The site on this cupin domain protein from Stappiaceae posed a mixed chemical problem. Near the C-terminus, aromatic side chains lay among acidic ones, and neighboring loops added both charges and hydrophobic groups. A minibinder had to cover the nonpolar surface without leaving polar groups stripped of water and short of partners.

The target sequence was: MLANHVPETPGDVVHTIVPSARGFAEHVDHQTVEGGEDPVFGNVEWRTLICANKTPSNGLVFGVASFPCHGRLNPHRHEPAEFYYGLTGSGTVTIDSEDLPIGPGIAVFIPANAVHGVVAGEEGLCMAYGFPTDKFENVAYEFG

The starting binder, 67 residues long, was: SIDAIHQLIMLIDEEKGKVEVRARYEGKKYAFRFYFTPEEMREILAMSFSERWALFKEKALEEVLRQ

Predicted structure:
Amino acid sequence: MLANHVPETPGDVVHTIVPSARGFAEHVDHQTVEGGEDPVFGNVEWRTLICANKTPSNGLVFGVASFPCHGRLNPHRHEPAEFYYGLTGSGTVTIDSEDLPIGPGIAVFIPANAVHGVVAGEEGLCMAYGFPTDKFENVAYEFG
Amino acid sequence: SIDAIHQLIMLIDEEKGKVEVRARYEGKKYAFRFYFTPEEMREILAMSFSERWALFKEKALEEVLRQ
Repeated sequence: MLANHVPETPGDVVHTIVPSARGFAEHVDHQTVEGGEDPVFGNVEWRTLICANKTPSNGLVFGVASFPCHGRLNPHRHEPAEFYYGLTGSGTVTIDSEDLPIGPGIAVFIPANAVHGVVAGEEGLCMAYGFPTDKFENVAYEFG
Repeated sequence: SIDAIHQLIMLIDEEKGKVEVRARYEGKKYAFRFYFTPEEMREILAMSFSERWALFKEKALEEVLRQ
């Protein structure tokens, strides 16, 4: 049981998830889709697979981001370092004014607090992302 | 509590003297907009990342508690 312990409505169960001594597996198809079109962050959808507010894990957040043709994640920064790993399609990751390619088999390291953004290519982009932290919801994003 | 504010997104618009803060508190999504003089904005931009976030978490909590 995770999160908080005061359920306010039948659909709002507050849970506390503790890390498991056992491993587990998660499938991307079973995750809710987050994001979409937004004037602040751009045009990207994502699914979080490992995250302490959803899974019995700690120390790692892992998910998959999907961009349509020419989709964007607007320039932003956050305190945790981050990695991307290309799965399908292509794009460009800009980190502190340096453009780096991303696509199948390419890993990109984003230093802590570095300003970065993503622009998908004509075929779109699907990539994994990860943070060395417990909960995605506690990563603060600064745009602008 | 300030620790109950999650999923923080800050958008800083220096030209308009505006900081928009999006947050989740007790399962509900909020968007707050704060407006500042040019002098105040310079002070905000001179803060470290963590100092800015501590400030705006506190402001967001104040707005929630006004409910």

Every complex here was modeled, so both the structures and the binding outcomes are predictions rather than measurements. Each mutant was made from, and compared with, the best design up to that point, called the reference. The first reference was the starting binder, which could not be placed on the target with confidence.

L11→M, in the binder's first strand, ranked about the same as the start and was not kept. The methionine lay against target V40, F143 and G144, a reasonable setting for a flexible, nonpolar side chain. Without a reliable starting pose, there were no leucine contacts to compare.

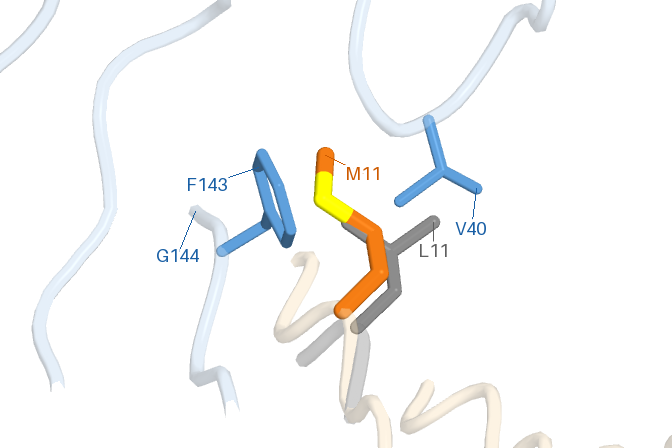
L11→M is shown near target V40, F143 and G144, with the old side chain gray, the new one orange and the target residues blue. These views use one predicted model apiece and draw its polar contacts as dashes; some don't hold up in repeat predictions, and the text doesn't count them.

H6→K, in the loop leading into that strand, was predicted to bind more tightly and became the reference. The binder now had a defined pose, in which the lysine rested against target E137 and hydrogen-bonded to target N138. A long, positively charged side chain plausibly suited this acidic, polar spot better than a shorter, mostly neutral histidine.

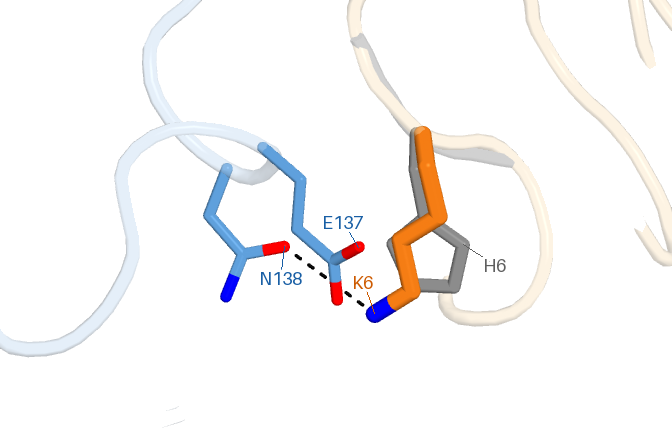
H6→K is shown beside target E137 and N138.

R22→I, in the binder's second strand, ranked far worse. The arginine had formed a salt bridge with target D38 while leaning on target V40, and with isoleucine the binder could no longer be placed reliably. A short, branched hydrocarbon had nothing to offer the aspartate, which probably explained the loss.

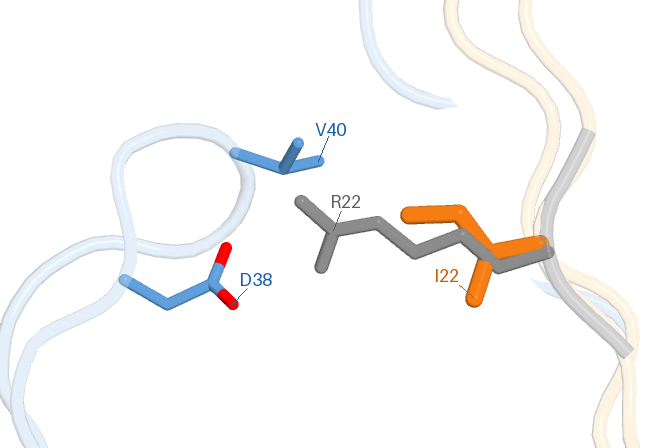
R22→I is shown with target D38 and V40.

R22→L was computed to be strongly unfavorable, and it too left the pose uncertain. Leucine branches farther from the backbone than isoleucine, but that different shape was no remedy. Together the two mutants suggested that a nonpolar partner for target V40 could not replace the reach and charge needed at target D38. The binder kept R22.

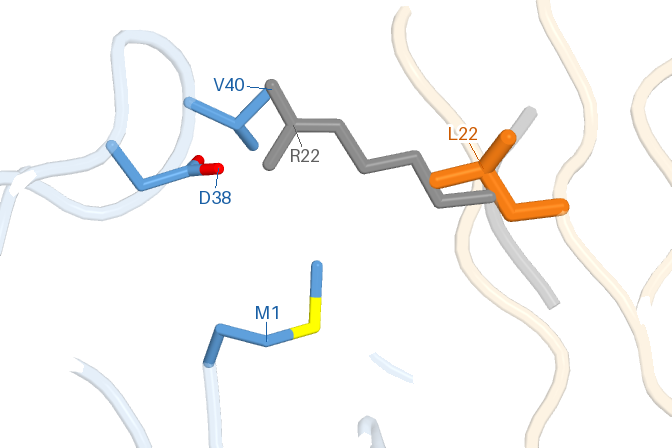
R22→L is shown with target M1, D38 and V40.

K6→A was predicted to bind more weakly. Cutting this loop residue back to a methyl group removed the side chain that had reached toward target E137 and N138, and no dependable pose remained. Since alanine could not stand in for lysine, the earlier gain seemed to reflect more than the removal of histidine.

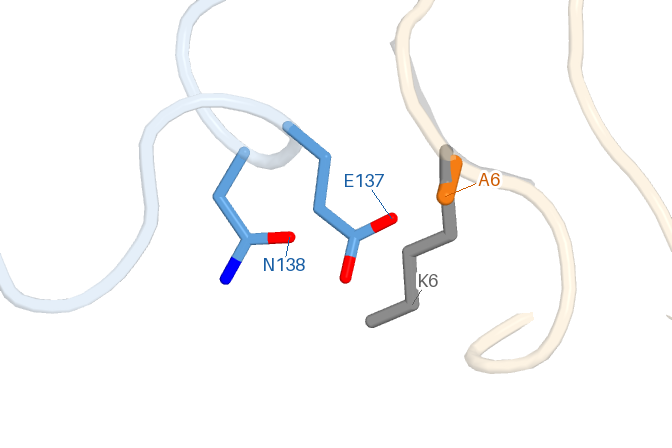
K6→A is shown next to target E137 and N138.

I9→V, in the first strand, ranked better and was carried forward. Isoleucine had touched only F143 of the target, whereas valine nestled among target F41, Y141 and F143. Valine retains the β-branching that suits a strand, and being one carbon smaller may have let it settle more fully among the aromatic rings.

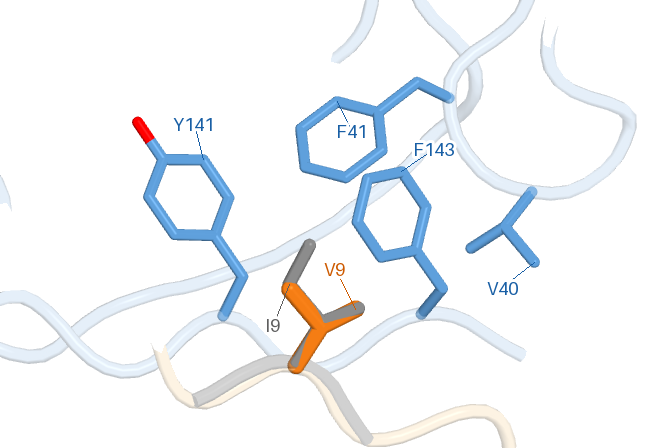
I9→V is shown among target V40, F41, Y141 and F143.

L11→V left predicted binding essentially unchanged, so leucine stayed. Both side chains packed against target V40 and F143. Apparently the shorter valine still covered enough of this hydrophobic patch.

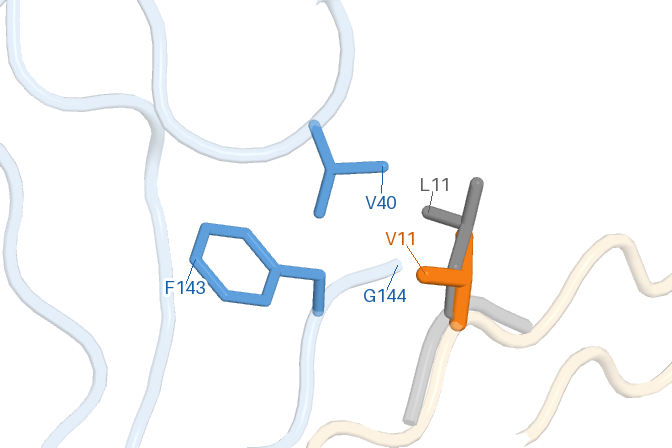
L11→V is shown against target V40, F143 and G144.

F49→I, in the binder's second helix, ranked about level with the reference and was not adopted. The phenylalanine had spread across target R77, H78, E79 and E142. Isoleucine kept only R77 from that set but picked up target N113, and in this background the different footprint seemed to serve about as well.

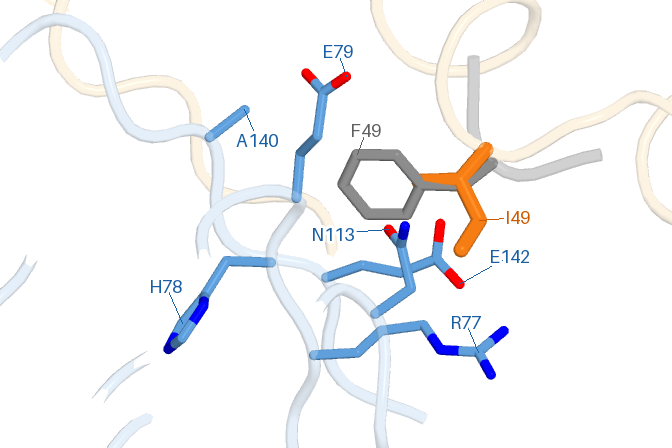
F49→I is shown with target R77, H78, E79, N113, A140 and E142.

V9→M was predicted to bind much more weakly. Methionine still met target F41 and F143, but it traded valine's contact with target Y141 for one with target V40. Both larger residues tried here, isoleucine and methionine, missed that tyrosine, which suggested that a compact fit mattered more than added hydrophobic bulk.

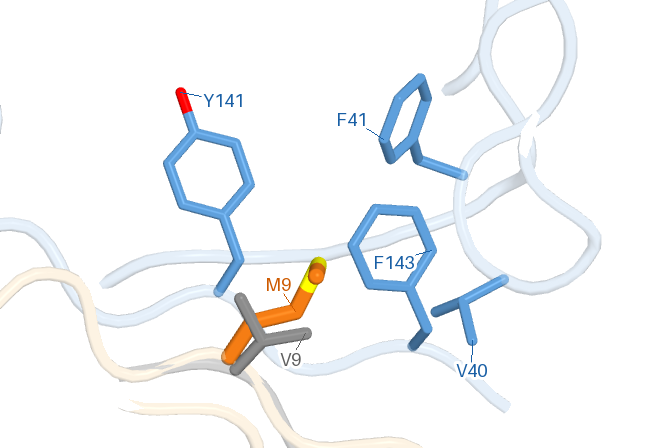
V9→M is shown amid target V40, F41, Y141 and F143.

L8→Y, in the loop just before the first strand, was computed to be unfavorable. Either residue lay against target A140 and made a main-chain hydrogen bond with target Y141. The unchanged contacts did not explain the loss, though the larger, more polar ring may have been harder to accommodate.

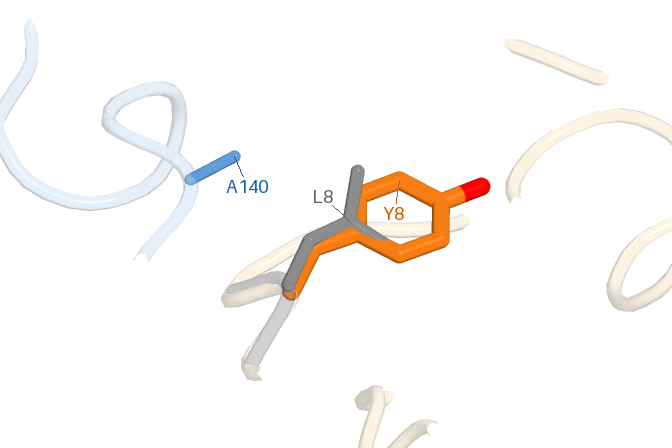
L8→Y is shown beside target A140.

Q7→N, in the same loop, was computed to be favorable and gave the next reference. Like glutamine, asparagine touched target E137 and shared a backbone hydrogen bond with it. The difference appeared elsewhere, as binder R24 gained a salt bridge to that glutamate. Shortening the amide side chain by one methylene may have given the arginine room to approach.

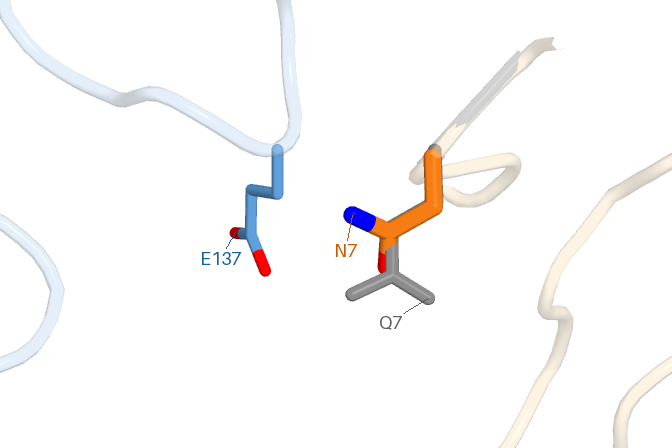
Q7→N is shown next to target E137.

W53→V, in the second helix, was predicted to bind more tightly, and the mutant became the reference. Tryptophan and valine both contacted target A140, so the contacts offered no clear reason. One possibility was that the indole was bulkier than this spot needed, and that valine let the helix sit more comfortably.

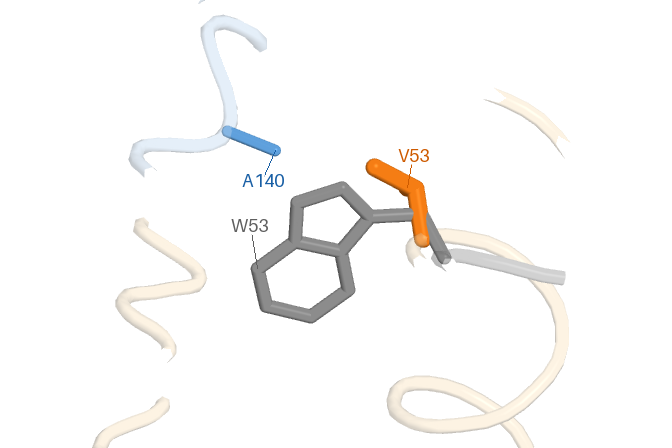
W53→V is shown at target A140, with the old binder laid onto the new pose.

R52→K, next door in that helix, ranked far worse despite conserving the charge. Both residues formed a salt bridge with target E142, and both sat close to the like charge of target R77, leaving the large drop unexplained. Arginine's flat guanidinium group spreads its charge and offers more hydrogen-bonding directions than lysine's amine, which might have mattered between those two neighbors.

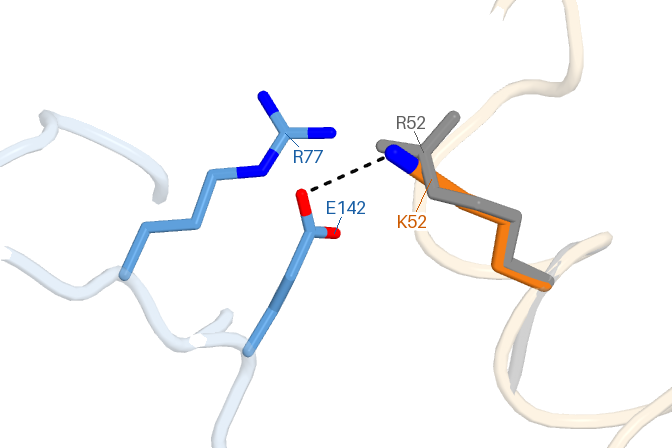
R52→K is shown with target R77 and E142, the old binder superposed on the new pose.

With K6→E, the binder was predicted to bind far more weakly. Glutamate still touched target E137, but the hydrogen bond to target N138 was gone and the pose shifted. Repulsion between neighboring carboxylates was a likely contributor, in keeping with lysine's advantage over histidine and alanine.

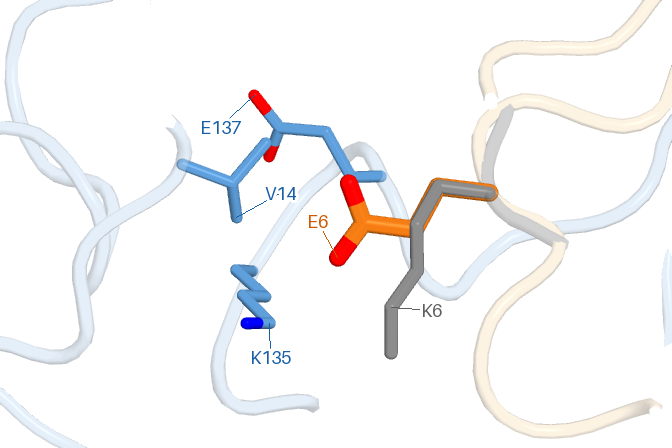
K6→E is shown with target V14, K135 and E137, the old binder laid onto the new pose.

L11→Y was computed to be roughly neutral, and the reference stood. Tyrosine preserved leucine's packing against target V40 and F143 and also reached target G144, the last residue of the chain. There appeared to be room for a ring at this strand position, but no reward for it.

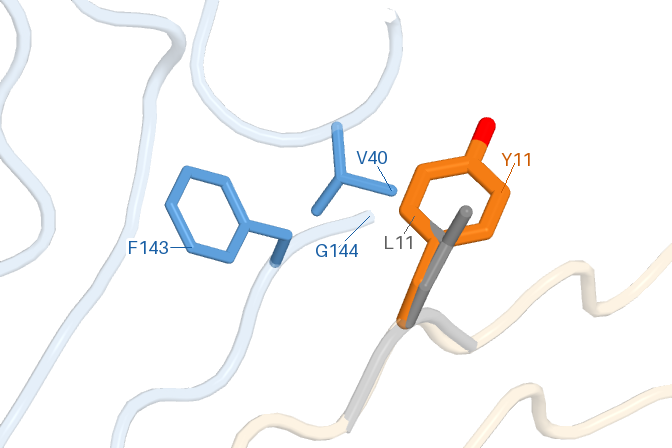
L11→Y is shown near target V40, F143 and G144.

L11→G ranked worse. With no side chain, the position lost target V40 and only grazed target F143. Methionine, valine and tyrosine had all covered both residues, so the likely requirement was simply some nonpolar bulk, although glycine's flexibility may also have loosened the strand.

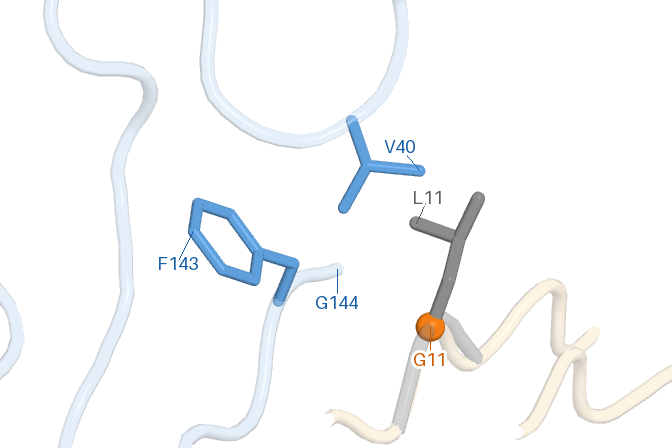
L11→G is shown with target V40, F143 and G144.

Y25→A, in the second strand, made no appreciable difference to the ranking and was not retained. Neither residue held a persistent contact with the target, which probably explained why a whole aromatic ring could go without a predicted cost to binding.

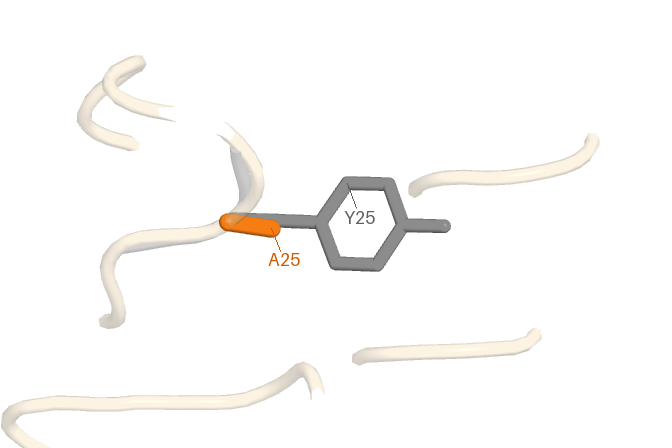
Y25→A is shown with the old binder laid onto the new pose and no target residue close enough to draw.

F49→I, now made in a reference carrying Q7→N + W53→V, was computed to be strongly unfavorable. Here phenylalanine had contacted target A140 as well as R77, H78, E79 and E142, and the isoleucine mutant had no trustworthy pose. The same mutation had been neutral earlier, so its effect depended on the background. Perhaps the helix relied more on F49 once the nearby tryptophan was gone, but no mutant separated the two intervening changes.

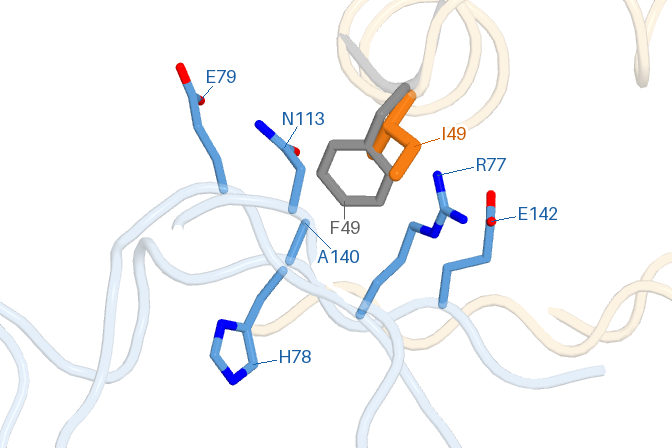
F49→I is shown laid onto the earlier design's pose, near target R77, H78, E79, N113, A140 and E142.

Y25→F ranked alongside the reference, which remained in place. With or without the hydroxyl, this position made no lasting contact with the target. Elsewhere, binder L11 lost its contact with target V40, without an evident penalty.

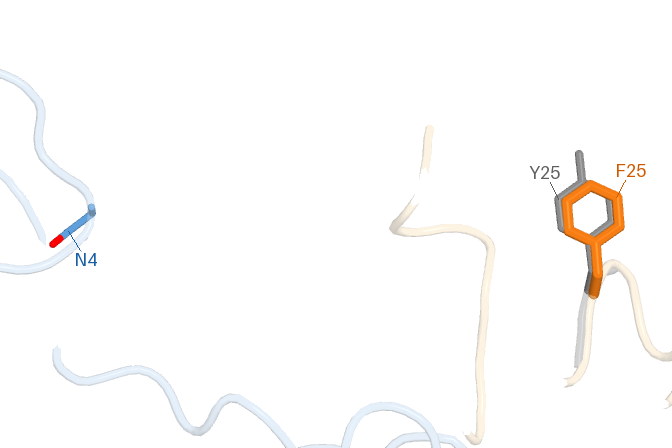
Y25→F is shown with target N4.

The best design overall therefore carried H6→K + Q7→N + I9→V + W53→V. It ranked far better than the start, and its interface was modeled with confidence.

Its sequence was: SIDAIKNLVMLIDEEKGKVEVRARYEGKKYAFRFYFTPEEMREILAMSFSERVALFKEKALEEVLRQ

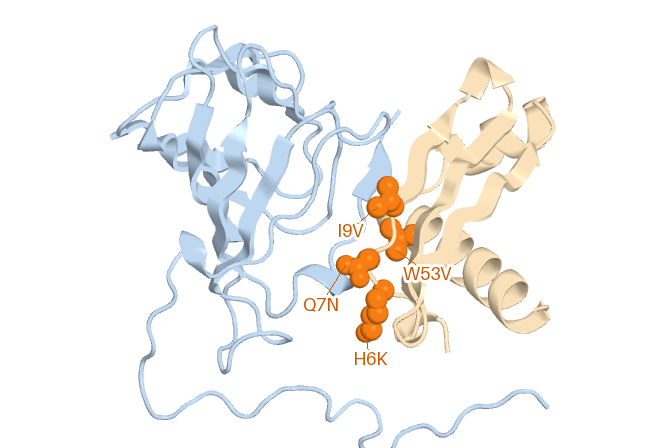
The whole final complex is shown with the target pale blue, the binder pale orange and the side chains that differ from the start as orange spheres.

For this target, the predictions favored a binder that paired its backbone with the C-terminal segment. Binder N7, L8, M10 and I12 supplied main-chain hydrogen bonds along target E137, Y141 and F143, while binder M10 and I12 also packed against target E142. Along this stretch of the binder, the preferred side chains were lysine at 6 beside target E137 and N138, the shorter amide at 7, leucine over tyrosine at 8, and a compact valine at 9 among the target's aromatic rings. Position 11 accepted several shapes with nonpolar surface, and position 25 was indifferent to the changes tried.

On either side of that pairing, the models favored binder arginines, R22 for target D38 and R52 for target E142. The second helix did best with a small hydrophobic residue at 53 against target A140 and, in that setting, phenylalanine at 49 across the target's R77 to E79 loop. The predictions argued against an acid or alanine at 6, methionine at 9, glycine at 11, aliphatic replacements at 22 and even lysine at 52. They also cautioned against assuming that a swap tolerated in one background, such as isoleucine at 49, would remain harmless in another.